# A nanobody against a Pedobacter carboxypeptidase family protein

One threonine stands out at this site: it sits in a strand of the target, a carboxypeptidase family protein from Pedobacter, and forms hydrogen bonds with three residues of the starting nanobody. Every structure and effect on binding here is a model's presumably reasonable guess, not a measurement.

The target: MKTLKTTIAGLTVISLTLFAFTQIKKGGIRGRITPVEGVQEIQVISGKDTLRLAAGNGNFQFNNLKAGTYKVWIKTNLPYKEYTLQEVPVIDSATTDIGQIKLLQN

The starting nanobody: EVQLVESGGGLVQAGGSLRLSCAASGFTFSSYGMGWYRQAPGKQRVVVASIGSNGIKLYSNSVKGRFTISRDNAKNTVYLQMNSLKPEDTAVYYCAKGKGGNVGYGVEDMDYWGQGTQVTVSS

Modelled complex:
């Protein structure tokens, strides 16, 4: 399931819009994975919610994540080992950078 | 006893850079998260950036892309590189020690604070 990416370009003077909307600025997770050819898919998981991205050039960013604690799971191509990072916090209006992950081979 | 000593604040023009340092002592530095928080006059102290013992970093979106937190466990020091400074970055910046190893994000995640260093960004 892809991240909700809709960005409303209209100016944010929606004062009569939901007060909660202007106060609910979700968080994100970003990182970098090497080597790129080892990455099949990156998942961020909180409870039953799962968001997926392909790695592209090895840099990734999930936006619009609800606040909570996430597992980051890097699904890999052989011969690289899968990687899991537990307890990644996400808070509103902030981005969690898990840094560079260097995949190991079996 | 835990001590956190900030340095590197000052007056800088908009667009400029500053590097804050926080020298830590009195605890096993490498086992704990560290953070930079700021407080503007009349406002609450809020997270700017934090870094866990495992190297995971958290940035307020208002500073993401402009500020970089880092730590040097050999020197018991946490840093904040602040680039592309804006007048709204003007605040007292505080170094903080986390209660545990994870990145912190609320003031309640921190148990010790430095005295603060003033950063003033003029337009």

Numbering runs sequentially along each chain and follows no antibody scheme. The binder's K57 and Y59, in CDR2, pair backbone to backbone with the target's D97 and T95. From the framework, N61 and K64 also bond to that threonine, and N61 meets the target's S93 and A94.

Nonpolar contacts lie alongside. The binder's I56 rests on target I98, and its L58 on target I91 and A94. In CDR3, V103 covers target P89 and Y105 lies against target I91. Each round mutates the incumbent, the best binder so far.

## CDR2 along the target's strand

Does L58W with Y59T give the target a stronger partner than the starting design? No, a far weaker one is predicted. L58 fits against target I91 and A94 and Y59 bonds to target T95, but the variant cannot be placed reliably. Tryptophan may be too bulky here, though either mutation could be responsible.

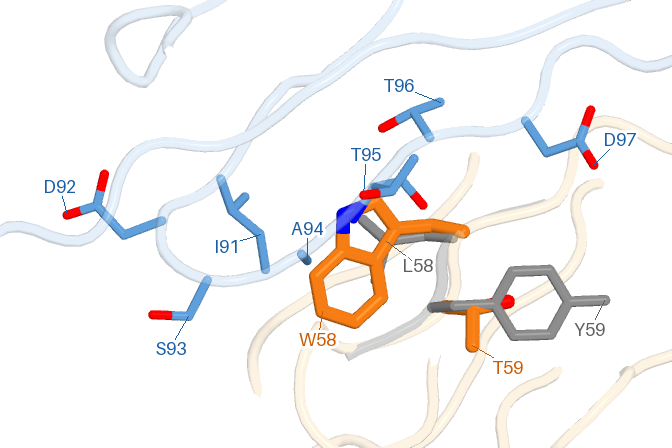
L58W and Y59T are laid onto the earlier pose beside target residues I91 to D97, with old side chains gray, new ones orange and the target's residues blue. Dashes in these pictures mark polar contacts in a single prediction; the description keeps to bonds found in a majority of the models.

If the I56Q variant were built, would it beat the incumbent? Probably not; it is expected to fall far short. Isoleucine rests on the target's I98, whereas with glutamine no dependable pose emerges. A polar amide presumably suits that nonpolar neighbor poorly.

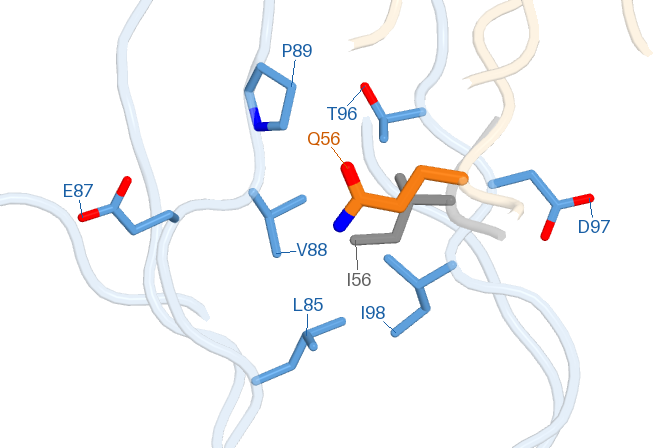
I56Q is shown near the target's L85, T96, D97 and I98.

How would binding shift if the binder took on I56R instead? It is predicted to weaken sharply. Again the contact with target I98 gives way to an uncertain placement, perhaps because a long, charged side chain is costly to hold against hydrocarbon.

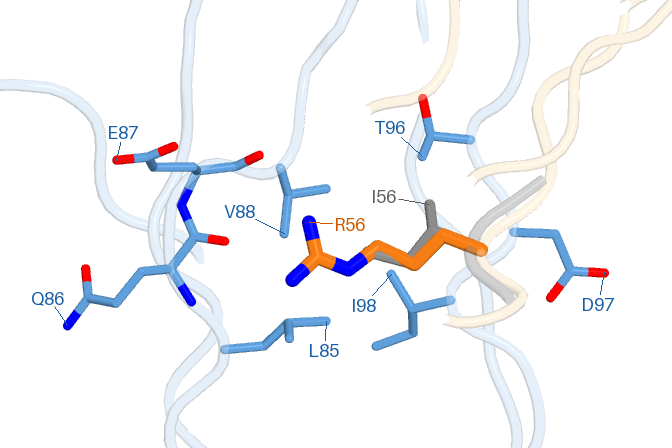
I56R is laid onto the earlier pose near the target's L85, E87 and I98.

## Around the target's P89 and I91

So if we introduce L58M and N102R, does binding go down? No, predicted binding goes up, and both mutations carry forward. M58 keeps leucine's contacts with target I91 and A94 and also reaches P89, while R102 only grazes target E87, as asparagine does. Flexible methionine may fit the patch better, or arginine may feel the acid's attraction; this round cannot separate the two.

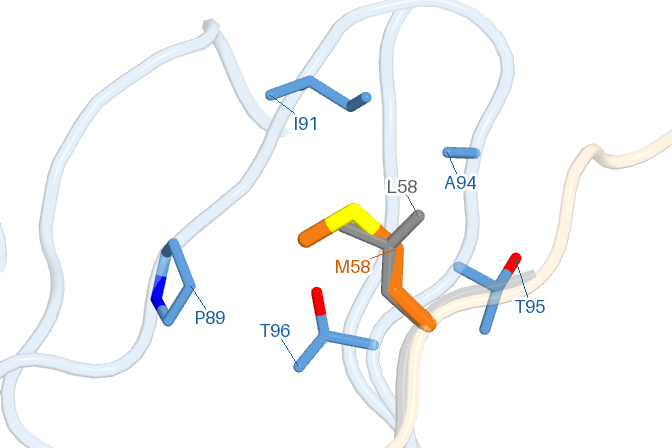
L58M is shown with the target's P89, I91 and A94.

How is binding affected by R102G with V103A? Very negatively, in the model. The incumbent brushes target E87 with R102 and covers target P89 with V103, but the variant has no trustworthy pose. Losing the charge, losing nonpolar surface or loosening the loop with glycine could each contribute.

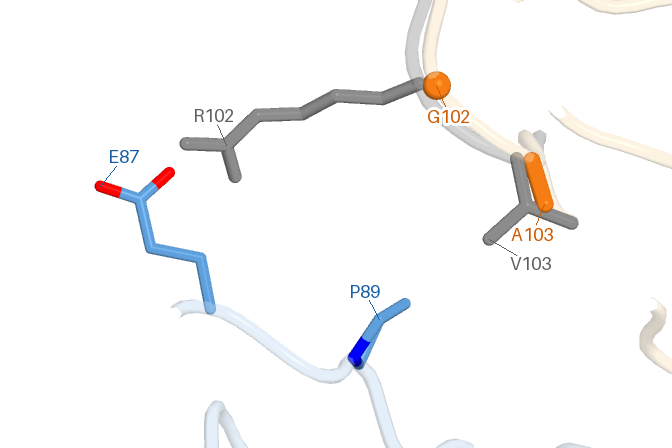
R102G and V103A are laid onto the earlier pose beside the target's E87 and P89.

Can we check whether R102Y with Y105W makes a stronger partner? The prediction is a much weaker one. Y102 lacks even arginine's light touch on target E87. Y105, which in this incumbent spans target P89 and I91, becomes a tryptophan that meets only P89. Larger rings need not make more contact, although neither mutation can be blamed alone.

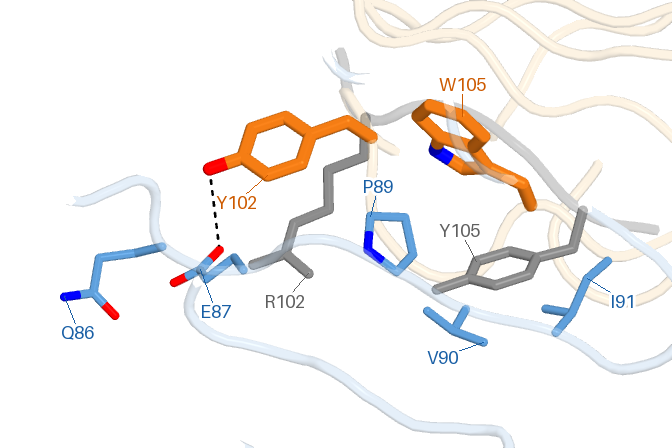
R102Y and Y105W are shown with the target's E87, P89 and I91.

Suppose we built G106D: would it outdo the incumbent? Most likely yes, by the computation, and it becomes the new incumbent. Neither glycine nor aspartate at this CDR3 position holds a steady contact with the target, and the binder's Y105 even slips off target I91. The contacts do not explain the gain.

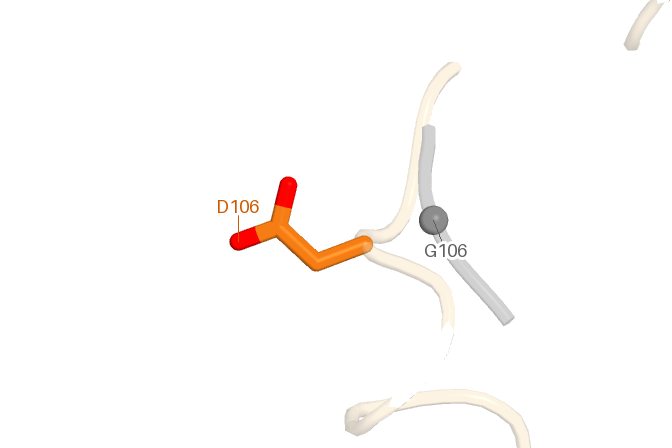
G106D is shown, with no target residue near enough to draw.

## The paired backbones and their side chains

What would K57L do to binding? The model expects it to weaken. Both residues make the backbone hydrogen bond to target D97, and the binder's Y105 regains target I91, so no lost contact accounts for this. Possibly a nonpolar side chain is a poorer neighbor for aspartate.

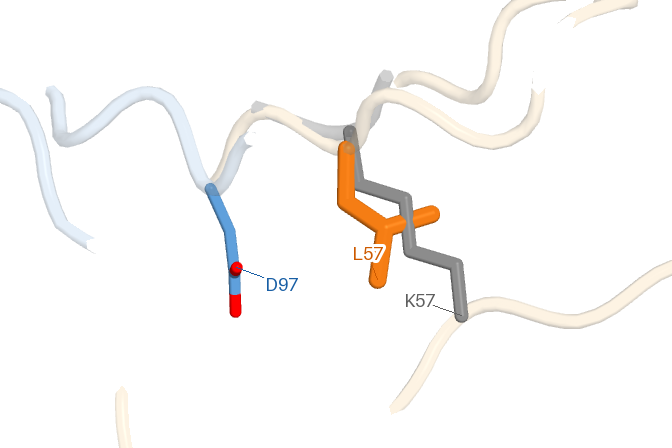
K57L is shown beside the target's D97.

If we introduce M58I, does binding drop? No, it is predicted to rise, and I58 joins the incumbent. Methionine at this stage touches target P89, I91, A94 and T96; isoleucine keeps just I91 and T96. Elsewhere, the binder's R102 forms a salt bridge with target E87 and its Y105 returns to target I91. The compact, branched side chain may let CDR3 settle more favorably.

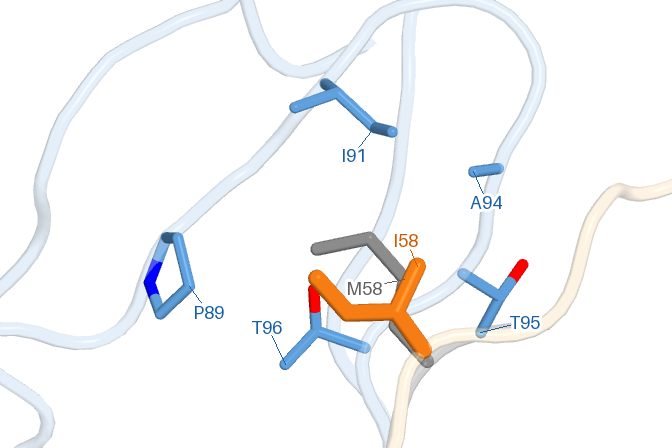
M58I is shown among the target's P89, I91, A94 and T96.

And how is binding affected by K57Q? Hardly at all, in the prediction, so lysine stays. The backbone bond to target D97 persists. Since glutamine is neutral, a positive charge seems unnecessary here.

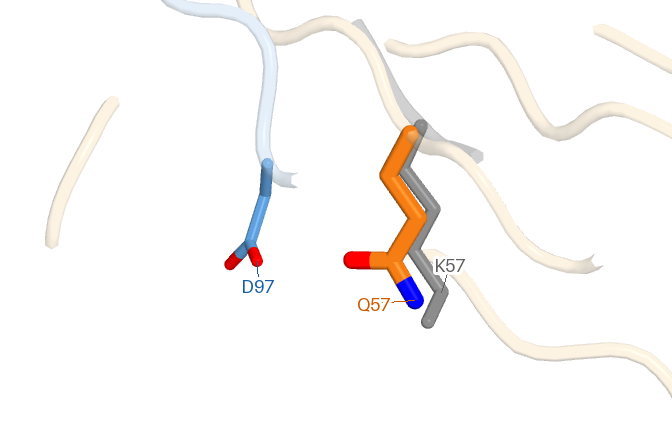
K57Q is shown next to the target's D97.

Does I56Y offer the target a stronger partner? No, the modelled partner is far weaker. By now I56 only skims the target's L85, T96, D97 and I98, yet tyrosine leaves the complex without a reliable arrangement. A lightly touching position may still have little room for a ring.

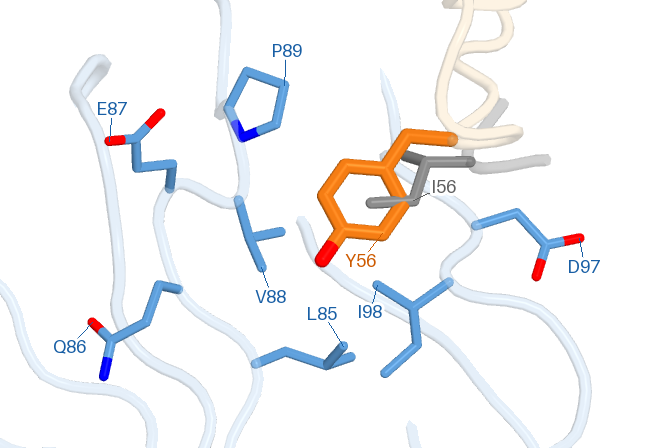
I56Y is shown near the target's L85, E87, D97 and I98.

Would a variant carrying I56V and Y59Q beat the incumbent? Probably not; it is computed to fall short. Valine skims the same target residues as isoleucine, Q59 keeps the backbone bond to target T95, and the binder's I58 gains target P89. However, the binder's K64 loses both its hydrogen bond and its packing with T95. That loss may be the cost, but we cannot assign it to either mutation.

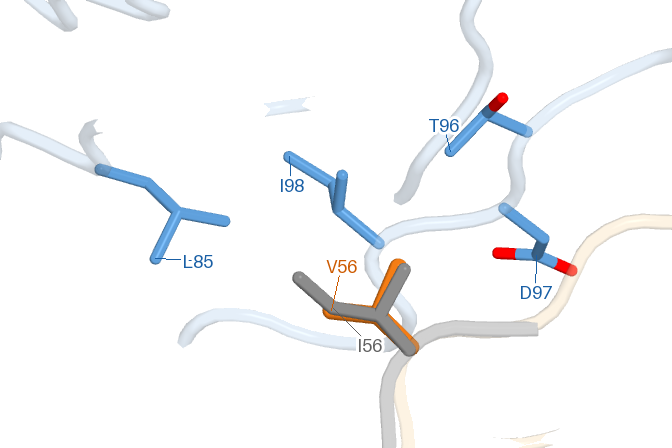
I56V is shown with the target's L85, T96, D97 and I98.

## Opposite the target's I91, D97 and E87

How would binding move with Y105L? It would likely weaken, the model says. Leucine lies against target I91 just as tyrosine does, so the contacts leave the difference unexplained.

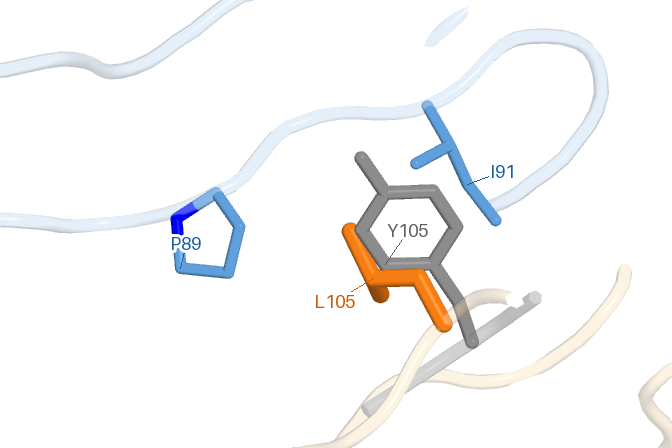
Y105L is shown beside the target's P89 and I91.

So does binding go down with K57H? Yes, predicted binding drops steeply. Histidine keeps the backbone bond to target D97 and even adds packing against it, so extra contact is no guarantee of improvement. Taken with leucine and glutamine, this suggests that the position prefers a flexible polar side chain.

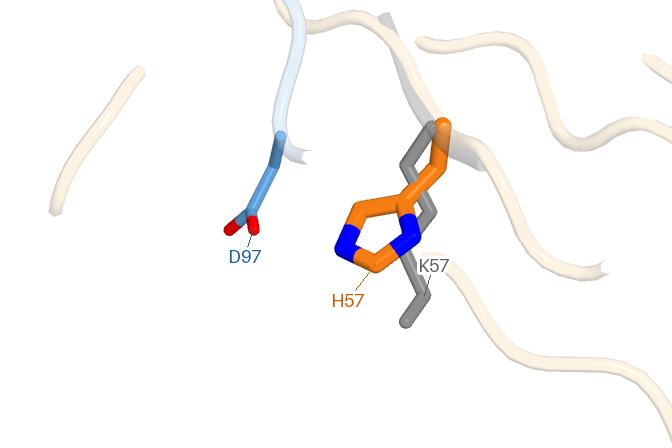
K57H is shown with the target's D97.

How does Y105P affect binding? Negatively, as computed, although proline also retains the contact with target I91. Since leucine falls short too, tyrosine's ring or hydroxyl may supply something that simple nonpolar contact does not.

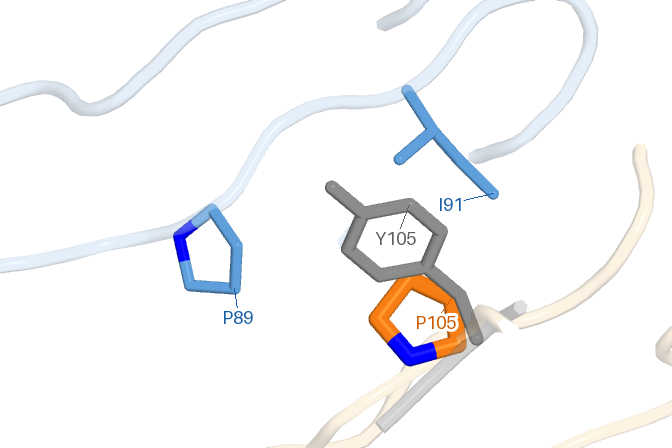
Y105P is shown near the target's P89 and I91.

Does R102N give the target a stronger partner? No, a far weaker one is expected. Restoring the original asparagine removes the salt bridge to target E87 and leaves no stable contact in its place. With this mutation isolated, we can infer that arginine's reach and charge matter in this incumbent.

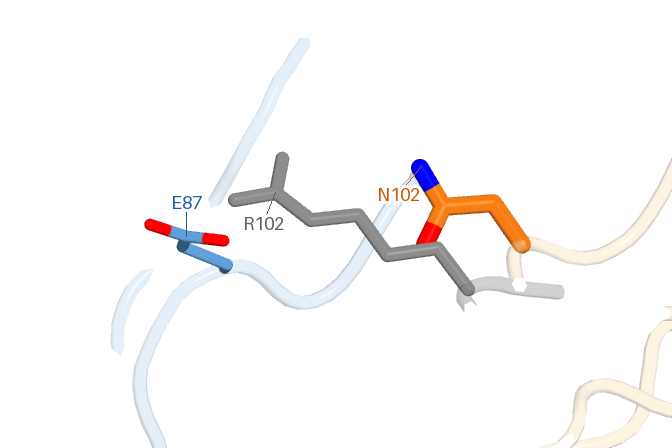
R102N is shown with the target's E87.

## The whole interface

The best design carries L58I, N102R and G106D relative to the start. Its predicted binding is far better, and its modelled interface is moderately confident.

Its sequence: EVQLVESGGGLVQAGGSLRLSCAASGFTFSSYGMGWYRQAPGKQRVVVASIGSNGIKIYSNSVKGRFTISRDNAKNTVYLQMNSLKPEDTAVYYCAKGKGGRVGYDVEDMDYWGQGTQVTVSS

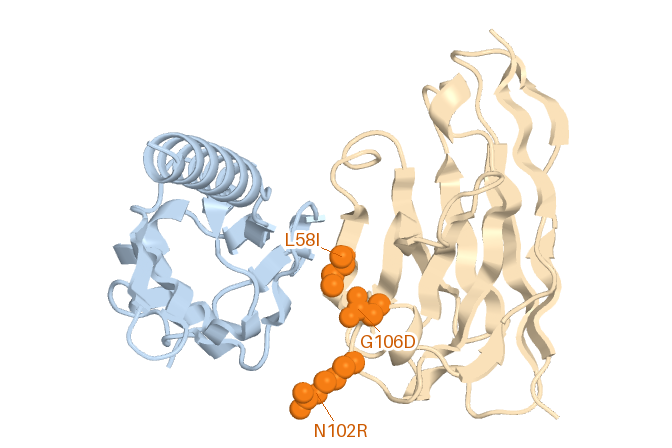
The whole final complex is shown with the target pale blue, the binder pale orange and the side chains that differ from the start as orange spheres.

What, then, does this target want? The predictions favor a binder that pairs its backbone at 57 and 59 with target D97 and T95, while N61 and K64 hold the target's stretch from S93 to T95. They favor isoleucine at 58 against target I91 and T96, valine at 103 on target P89, tyrosine at 105 on target I91, and arginine at 102 reaching target E87. Aspartate at 106 helps for no evident reason, and either lysine or glutamine serves at 57.

The predictions argue against polar or bulky replacements for the binder's I56, leucine or histidine at 57, leucine or proline at 105, and giving up R102. The case for keeping its Y59 and V103 is softer, because each is changed only alongside another mutation.